Scientist: The surface in question is a stretch of mostly loops, with exposed aromatic rings among aspartates, on a secreted pentapeptide repeats protein from Prochlorococcus. A 79-residue minibinder covers it.

The target is: MFKRLLFFVSAVLFFFYPLPAYSALDYGKQTLIGSDFSNIDLKGATFYLSDLQNSDFSGSDLQGASFFDAKLENANLSNTNMRDVTMDAAILNGANLSNSILEGAFAYNAKFENVIIEGADFTDVLIANDVRNKLCLIANGINSVTNKKTSETLDC

The starting design is: SEKEKLEVLKKNRELAKELKDIKKKQGLTVDPDDPDSKKLKKKFEDFLKEIDELLEKDPEDPLFQAMKRYVEEILKLFE

Co-folded model of the target and the binder:
């Protein structure tokens, strides 16, 4: 009885009063290799300096989240809302960004070797010119939410 | 402190937004002689001083060390 009441209260809080996109979602400096963050609300969460290799963020809402200097090698970021994320100096080598929305993101000095970007929306992303040029060589597809061609969002 | 770390991340986001605005205005290459570029360069230099002060108090803090290296790379855009 008591445990079931606490569970219902917790569920009601998530349903009517979602976790705020504040510093309370702090995963900074964590070892989170292979963690499952799929299909959840992570708006404004902080992952700075975290090891997120092979983690699964697919389908999640990451708007305004911070991945400053995070390790995201081989992470699944497909079908994410990554509007206004900060991933400066992050390592995204081998990550899956297919059909992600990176509109307005900050990715200066981030590494994008061997990424999957089919249908990713890079509108208004801050990236280094040499990175943009390399991504243009592999850009393809159309974002299913924004209807923008990946190549056009990179100004290829 | 955790407050200081969050302020460093917030300041970086603010300055990165200004850098994005300059790159939109000036094209893909920052013009180091433009007054807006000089003003933003000064803001990054002041931020680097703030980070150095934080590192004097906590020399091994991994965020402040990483942010220092990042800001130093950003400053090369204005050379």
């Amino acid at each position: 009885m008591f445990k079931r009441l606490l569970f219902f209260v917790s569920a009601v809080l998530f349903f009517f009063y979602p976790l705020p996109a504040y510093s309370a979602l702090d995963y900074g400096k964590q070892t989170l290799i292979g963690s499952d963050f799929s299909n959840i609300d992570l708006k404004g969460a902080t992952f700075y300096l975290s090891d997120l290799q092979n983690s699964d963020f697919s389908g999640s809402d990451l708007q305004g989240a911070s991945f400053f200097d995070a390790k995201l090698e081989n992470a699944n970021l497909s079908n994410t809302n990554m509007r206004d994320v900060t991933m400066d100096a992050a390592i995204l080598n081998g990550a899956n960004l297919s059909n992600s929305i990176l509109e307005g993101a900050f990715a200066y000095n981030a590494k994008f070797e061997n990424v999957i970007i089919e249908g990713a929306d890079f509108t208004d992303v801050l990236i280094a010119n040499d990175v943009r040029n390399k991504l243009c060589l592999i850009a393809n597809g159309i974002n299913s939410v924004t209807n923008k061609k990946t190549s056009e969002t990179l100004d290829c | 402190s955790e407050k200081e770390k969050l302020e460093v991340l917030k300041k970086n986001r603010e300055l990165a937004k200004e850098l994005k605005d300059i790159k939109k205005k000036q094209g893909l290459t920052v013009d180091p002689d433009d007054p807006d570029s000089k003003k933003l360069k000064k803001k990054f230099e002041d931020f680097l001083k703030e980070i150095d002060e934080l590192l004097e108090k906590d020399p091994e803090d991994p965020l402040f060390q990483a942010m220092k290296r990042y800001v130093e790379e950003i400053l090369k855009l204005f050379e």

How do they meet?

Colleague: Mainly through binder helices 1 and 3, which lie across the target's Tyr48, Phe68, Phe106 and Tyr108. Every structure and binding effect we discuss is computed, not measured.

Scientist: Take the start as our working design. What does I74F do?

Colleague: Predicted affinity falls. Either side chain on helix 3 rests against target Tyr108, but binder Tyr70 loses its contact with that ring, suggesting that phenylalanine crowds its neighbour.

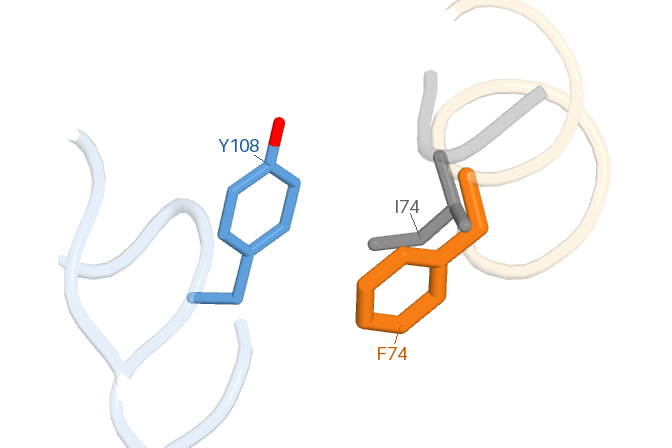
I74F beside target Tyr108, with the old side chain gray, the new one orange and target residues blue. In every panel, a dashed line is a polar contact in that particular model; some don't hold up in repeat predictions, and the text doesn't count them.

Scientist: And K17T, on helix 1?

Colleague: The prediction is about level. Threonine touches target Phe106 as lysine does, so the charge seems dispensable. Lys17 stays.

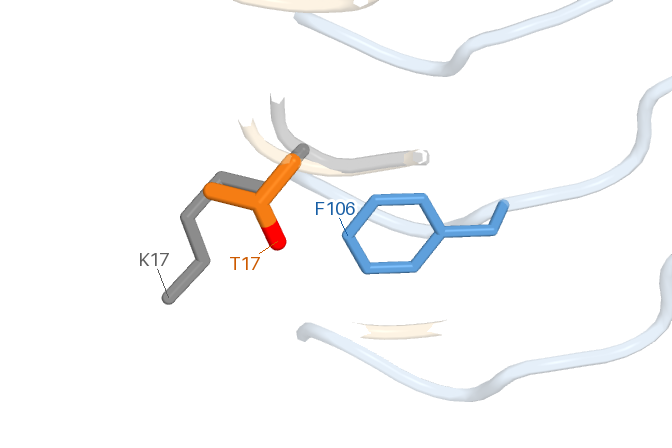
K17T beside target Phe106.

Scientist: What about R13Y, a turn earlier?

Colleague: It comes out behind in the prediction. Arginine hydrogen-bonds to the target's Thr86 and the backbone of Gly64 and Asp84. Tyrosine only lies against Thr86 and Phe106, apparently a poor exchange for those bonds.

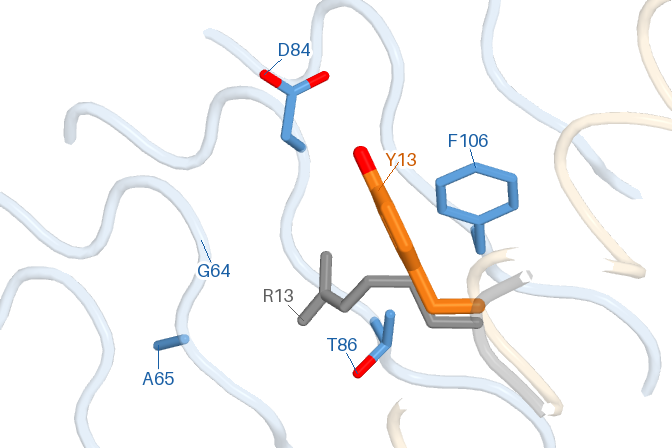
R13Y with target Gly64, Asp84, Thr86 and Phe106.

Scientist: How does Y70D fare on helix 3?

Colleague: Predicted affinity drops. Tyrosine contacts target Phe68 and Tyr108 and hydrogen-bonds to Asp88. Aspartate bonds to target Asn109 but gives up Tyr108 and puts negative charge near Asp88, probably repelling it.

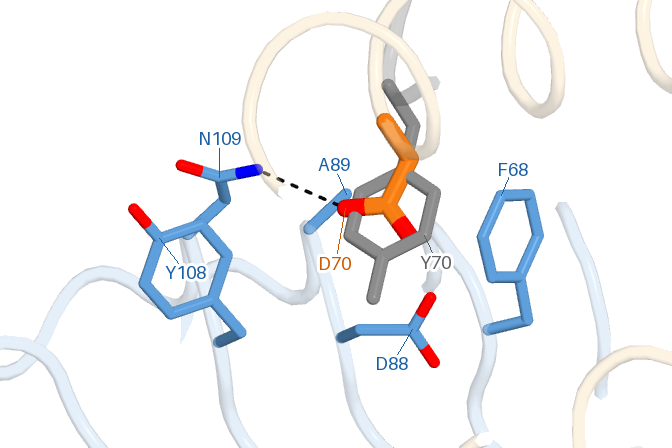
Y70D with target Phe68, Asp88, Tyr108 and Asn109.

Scientist: Suppose helix 1 takes A16S+K20R.

Colleague: Predicted affinity rises, and this becomes the working design. Serine keeps alanine's contact with target Phe106. Arginine retains backbone hydrogen bonds to target Gly104 and Asp124, though not Ala105, while binder Asn12 gains one to target Asp88. That may help, but neither mutation can be credited alone.

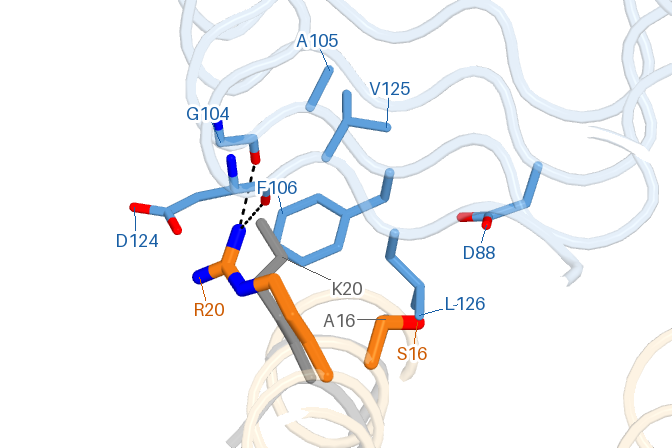
A16S+K20R with target Asp88, Gly104, Phe106 and Asp124.

Scientist: What happens with L19A+A66W?

Colleague: That design comes out far behind, with no reliably predicted placement. Binder Leu19 had leaned on target Leu126, while Ala66 only grazed target Leu49, Phe68 and Asp69. Lost packing or excess bulk could be responsible.

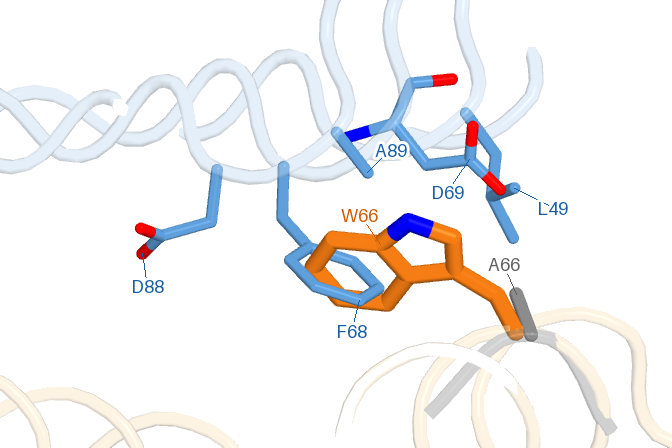
A66W laid onto the earlier design's pose, near target Leu49, Phe68 and Asp69.

Scientist: And K17I+T29K?

Colleague: Predicted affinity falls. Isoleucine still meets target Phe106, but the binder's loop residue 29 loses its faint touch on target Asn129. Binder Asn12 also loses its hydrogen bond, a possible cost that neither mutation clearly accounts for.

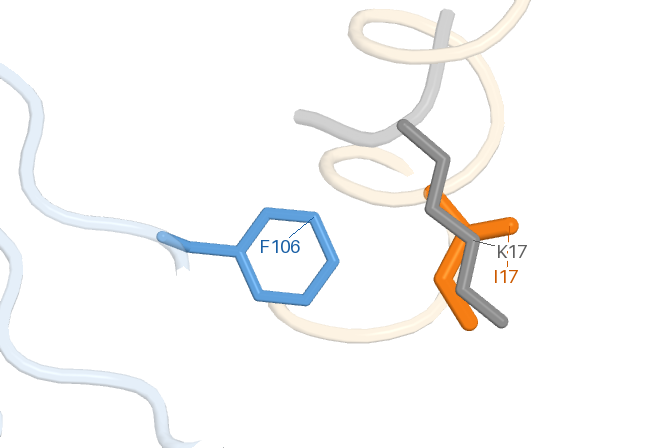
K17I beside target Phe106.

Scientist: Does L77V matter, near the end of helix 3?

Colleague: Hardly, in the prediction. The shorter valine still reaches target Tyr108, and the working design keeps leucine.

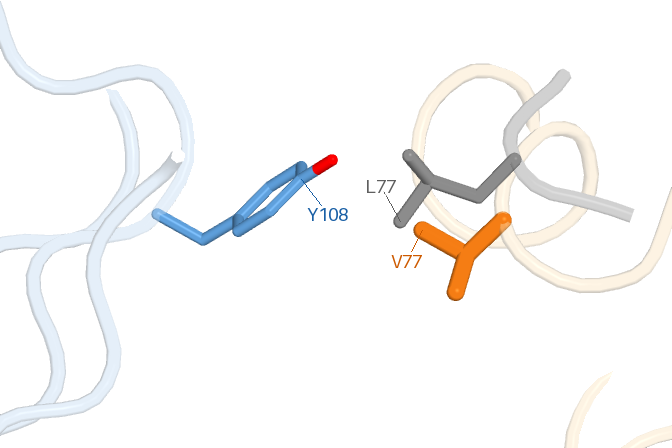
L77V beside target Tyr108.

Scientist: What of L28N+I74W?

Colleague: Predicted affinity falls sharply. In the binder's loop, residue 28 loses its backbone hydrogen bond to target Asn129 and its contact with Arg132. Tryptophan reaches target Tyr108 and Leu126, but binder Leu77 comes off Tyr108 and Asn12 loses its bond. Crowding is plausible, though the loop may share the blame.

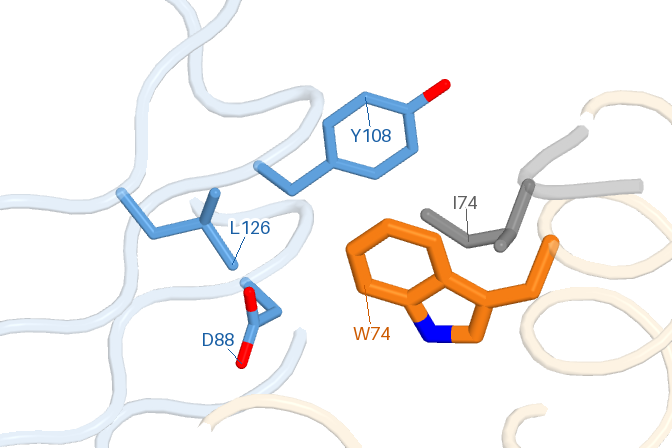
I74W with target Asp88, Tyr108 and Leu126.

Scientist: How about E2K+Y70F?

Colleague: It comes out ahead in the prediction, and both mutations join the working design. Lysine, early in helix 1, removes a negative charge near target Asp26. Phenylalanine gives up the hydrogen bond to target Asp88 but keeps the ring's packing. Relieved repulsion is a reasonable explanation, although the pair leaves the contributions unresolved.

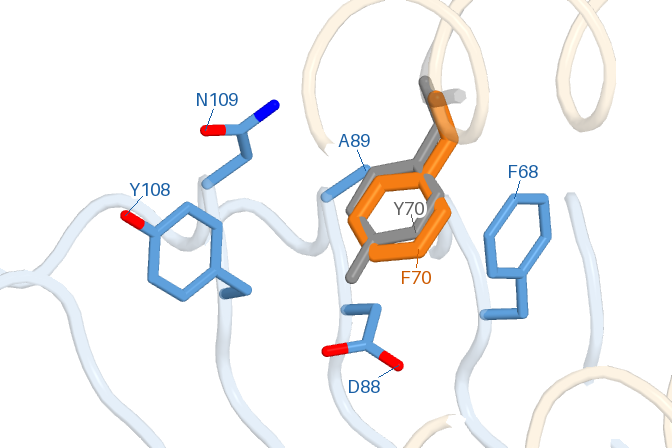
Y70F with target Phe68, Asp88, Tyr108 and Asn109.

Scientist: And K5E, also on helix 1?

Colleague: Predicted affinity rises. Binder Lys5 sat near another positive charge, target Lys29. Glutamate turns that likely repulsion into a salt bridge and adds a hydrogen bond to target Tyr48 while still lying against it. The mutation is carried forward.

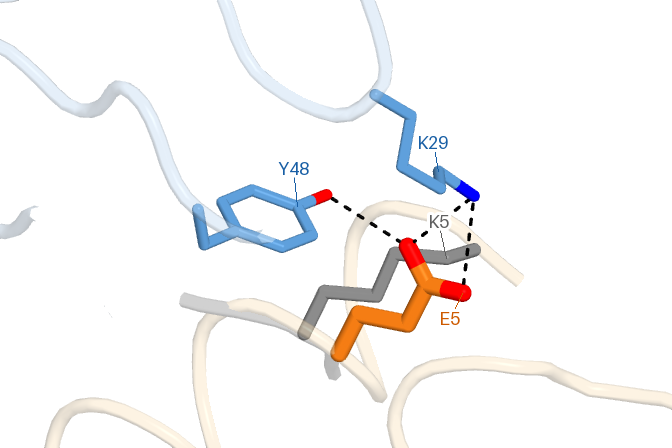
K5E with target Lys29 and Tyr48.

Scientist: What does T29L do in the binder's loop?

Colleague: The prediction is essentially unchanged, so threonine stays. It only brushes target Asn129, and leucine finds no lasting partner.

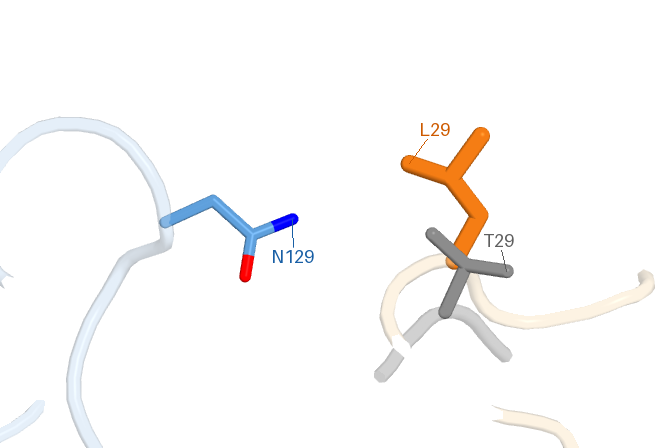
T29L near target Asn129.

Scientist: Consider R20V+F70I.

Colleague: That lands far behind in the prediction. In the working design, Arg20 forms a salt bridge with target Asp84 and bonds to the backbone of Gly104. Valine can do neither, and binder Arg13 also loses hydrogen bonds. Isoleucine at 70 picks up target Ala89 but loses Tyr108 and Asn109, so both helices may suffer.

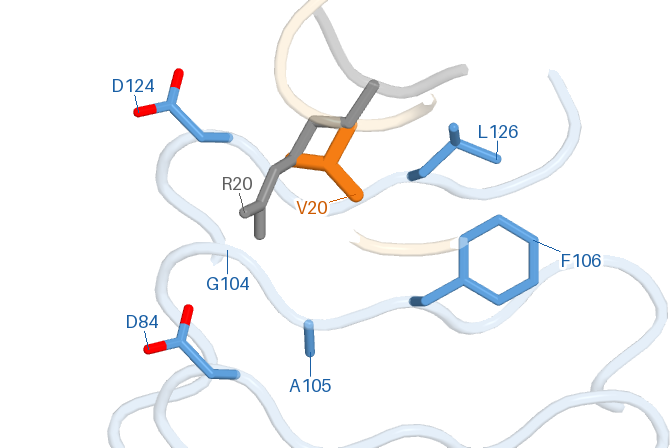
R20V with target Asp84, Gly104, Phe106 and Leu126.

Scientist: Where does S16R come out?

Colleague: Far behind in the prediction. Serine touches just target Phe106, while arginine adds Tyr108, Leu126 and a salt bridge to Asp88. Those contacts don't explain the loss; perhaps a large charged residue is costly to bury here.

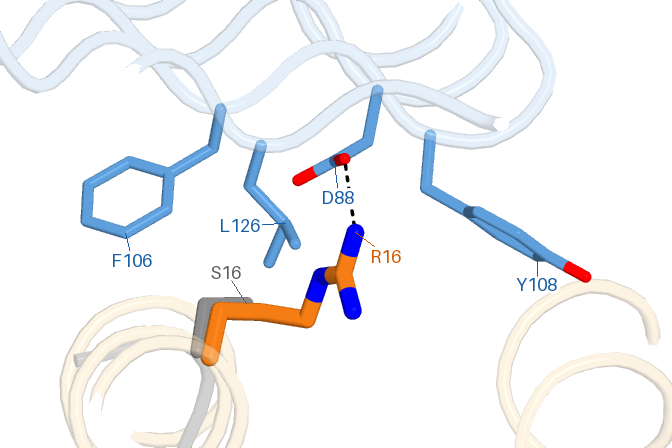
S16R with target Asp88, Phe106, Tyr108 and Leu126.

Scientist: And K23R+F70I?

Colleague: Predicted affinity drops steeply. Residue 23 on helix 1 meets target Leu126 either way, whereas isoleucine again loses target Tyr108 and Asn109. That points toward the missing ring, though F70I never appears alone.

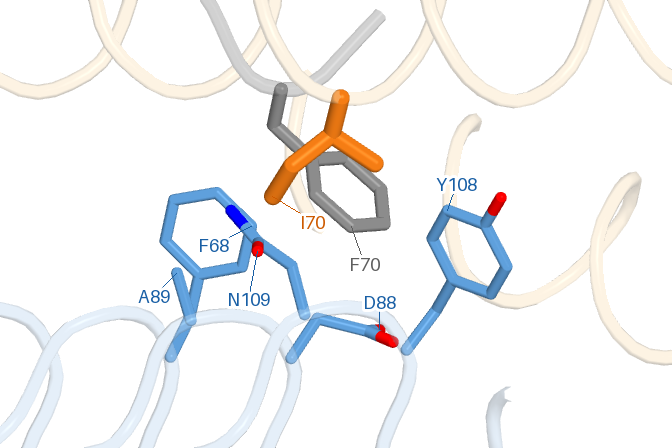
F70I with target Phe68, Asp88, Tyr108 and Asn109.

Scientist: What about M67R, on helix 3?

Colleague: It brings a large fall in predicted affinity. Arginine keeps methionine's contact with target Phe68 and adds a salt bridge to Asp69, but binder Phe70 loses Phe68, and Glu5 stops resting on target Tyr48. The disturbed packing seems to outweigh the charge pair.

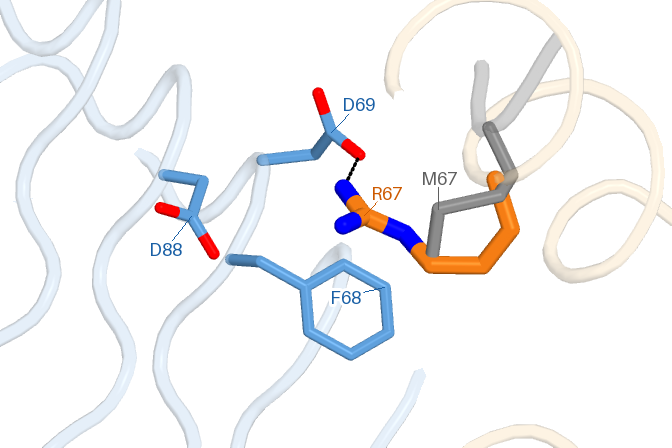
M67R with target Phe68, Asp69 and Asp88.

Scientist: How does I74L compare?

Colleague: It roughly ties in the prediction. Leucine, similar in size and equally nonpolar, preserves the contact with target Tyr108. Ile74 stays.

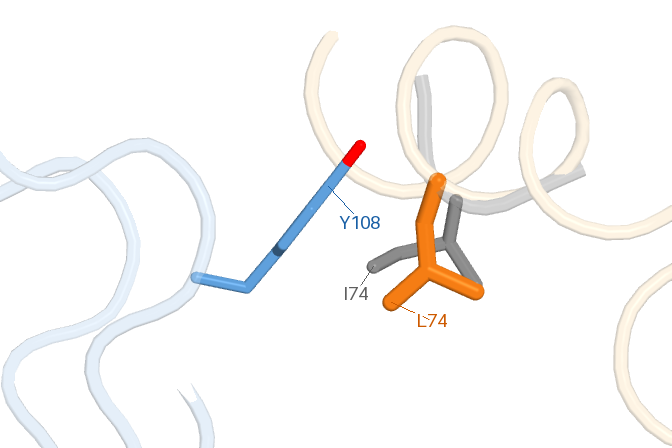
I74L beside target Tyr108.

Scientist: And L28R+M67R?

Colleague: This design comes out far behind in the prediction. Leu28 only skimmed the target; arginine pairs with its Asp155 but sits near its positive Arg132. Binder Arg67 bridges to target Asp69 and Asp88, while Arg13 loses its bond to target Thr86. Since M67R alone does similar damage, it may be sufficient explanation.

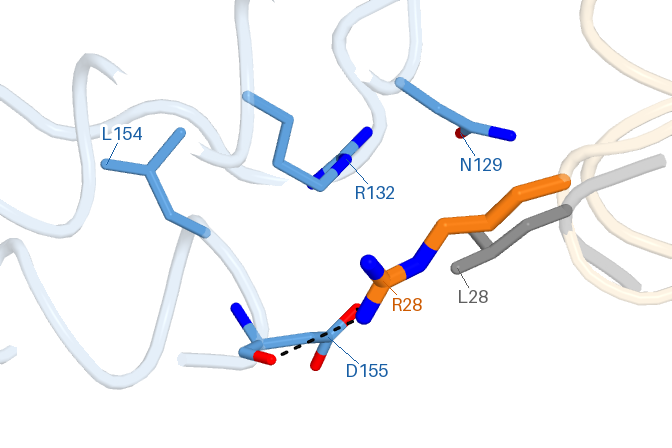
L28R with target Asn129, Arg132 and Asp155.

Scientist: Which design is best overall?

Colleague: The one carrying E2K+K5E+A16S+K20R+Y70F, which comes out far ahead of the start in the prediction, with a confidently modelled interface.

Its sequence is: SKKEELEVLKKNRELSKELRDIKKKQGLTVDPDDPDSKKLKKKFEDFLKEIDELLEKDPEDPLFQAMKRFVEEILKLFE

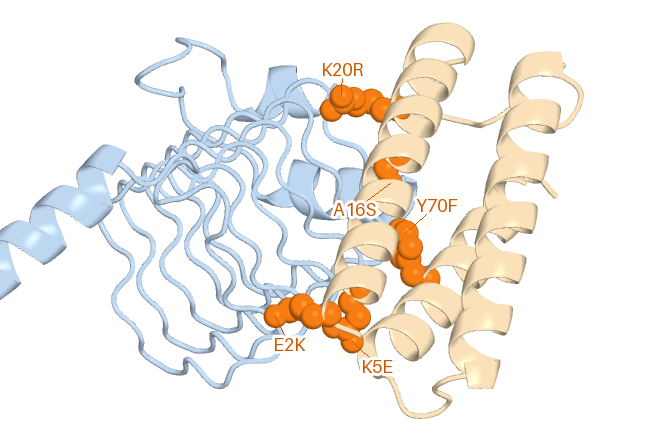
The final complex, with the target pale blue, the binder pale orange and side chains that differ from the start as orange spheres.

Scientist: So what does this target want from a binder?

Colleague: On helix 1, the predictions favor complementary charges: Lys2, Glu5, Arg20 and Lys24 face target Asp26, Lys29, Asp84 and Asp124, respectively. They also favor Arg13 for hydrogen bonds to the target's backbone, and a small residue at 16 against target Phe106.

On helix 3, they favor nonpolar side chains of fitting size: Met67 on target Phe68, an aromatic ring at 70 spanning Phe68 and Tyr108, and isoleucine or leucine at 74. Binder positions 17, 29 and 77 tolerate some change. The predictions discourage aromatic bulk at 74, aspartate at 70, and arginine at 16 or 67, even when it gains a salt bridge.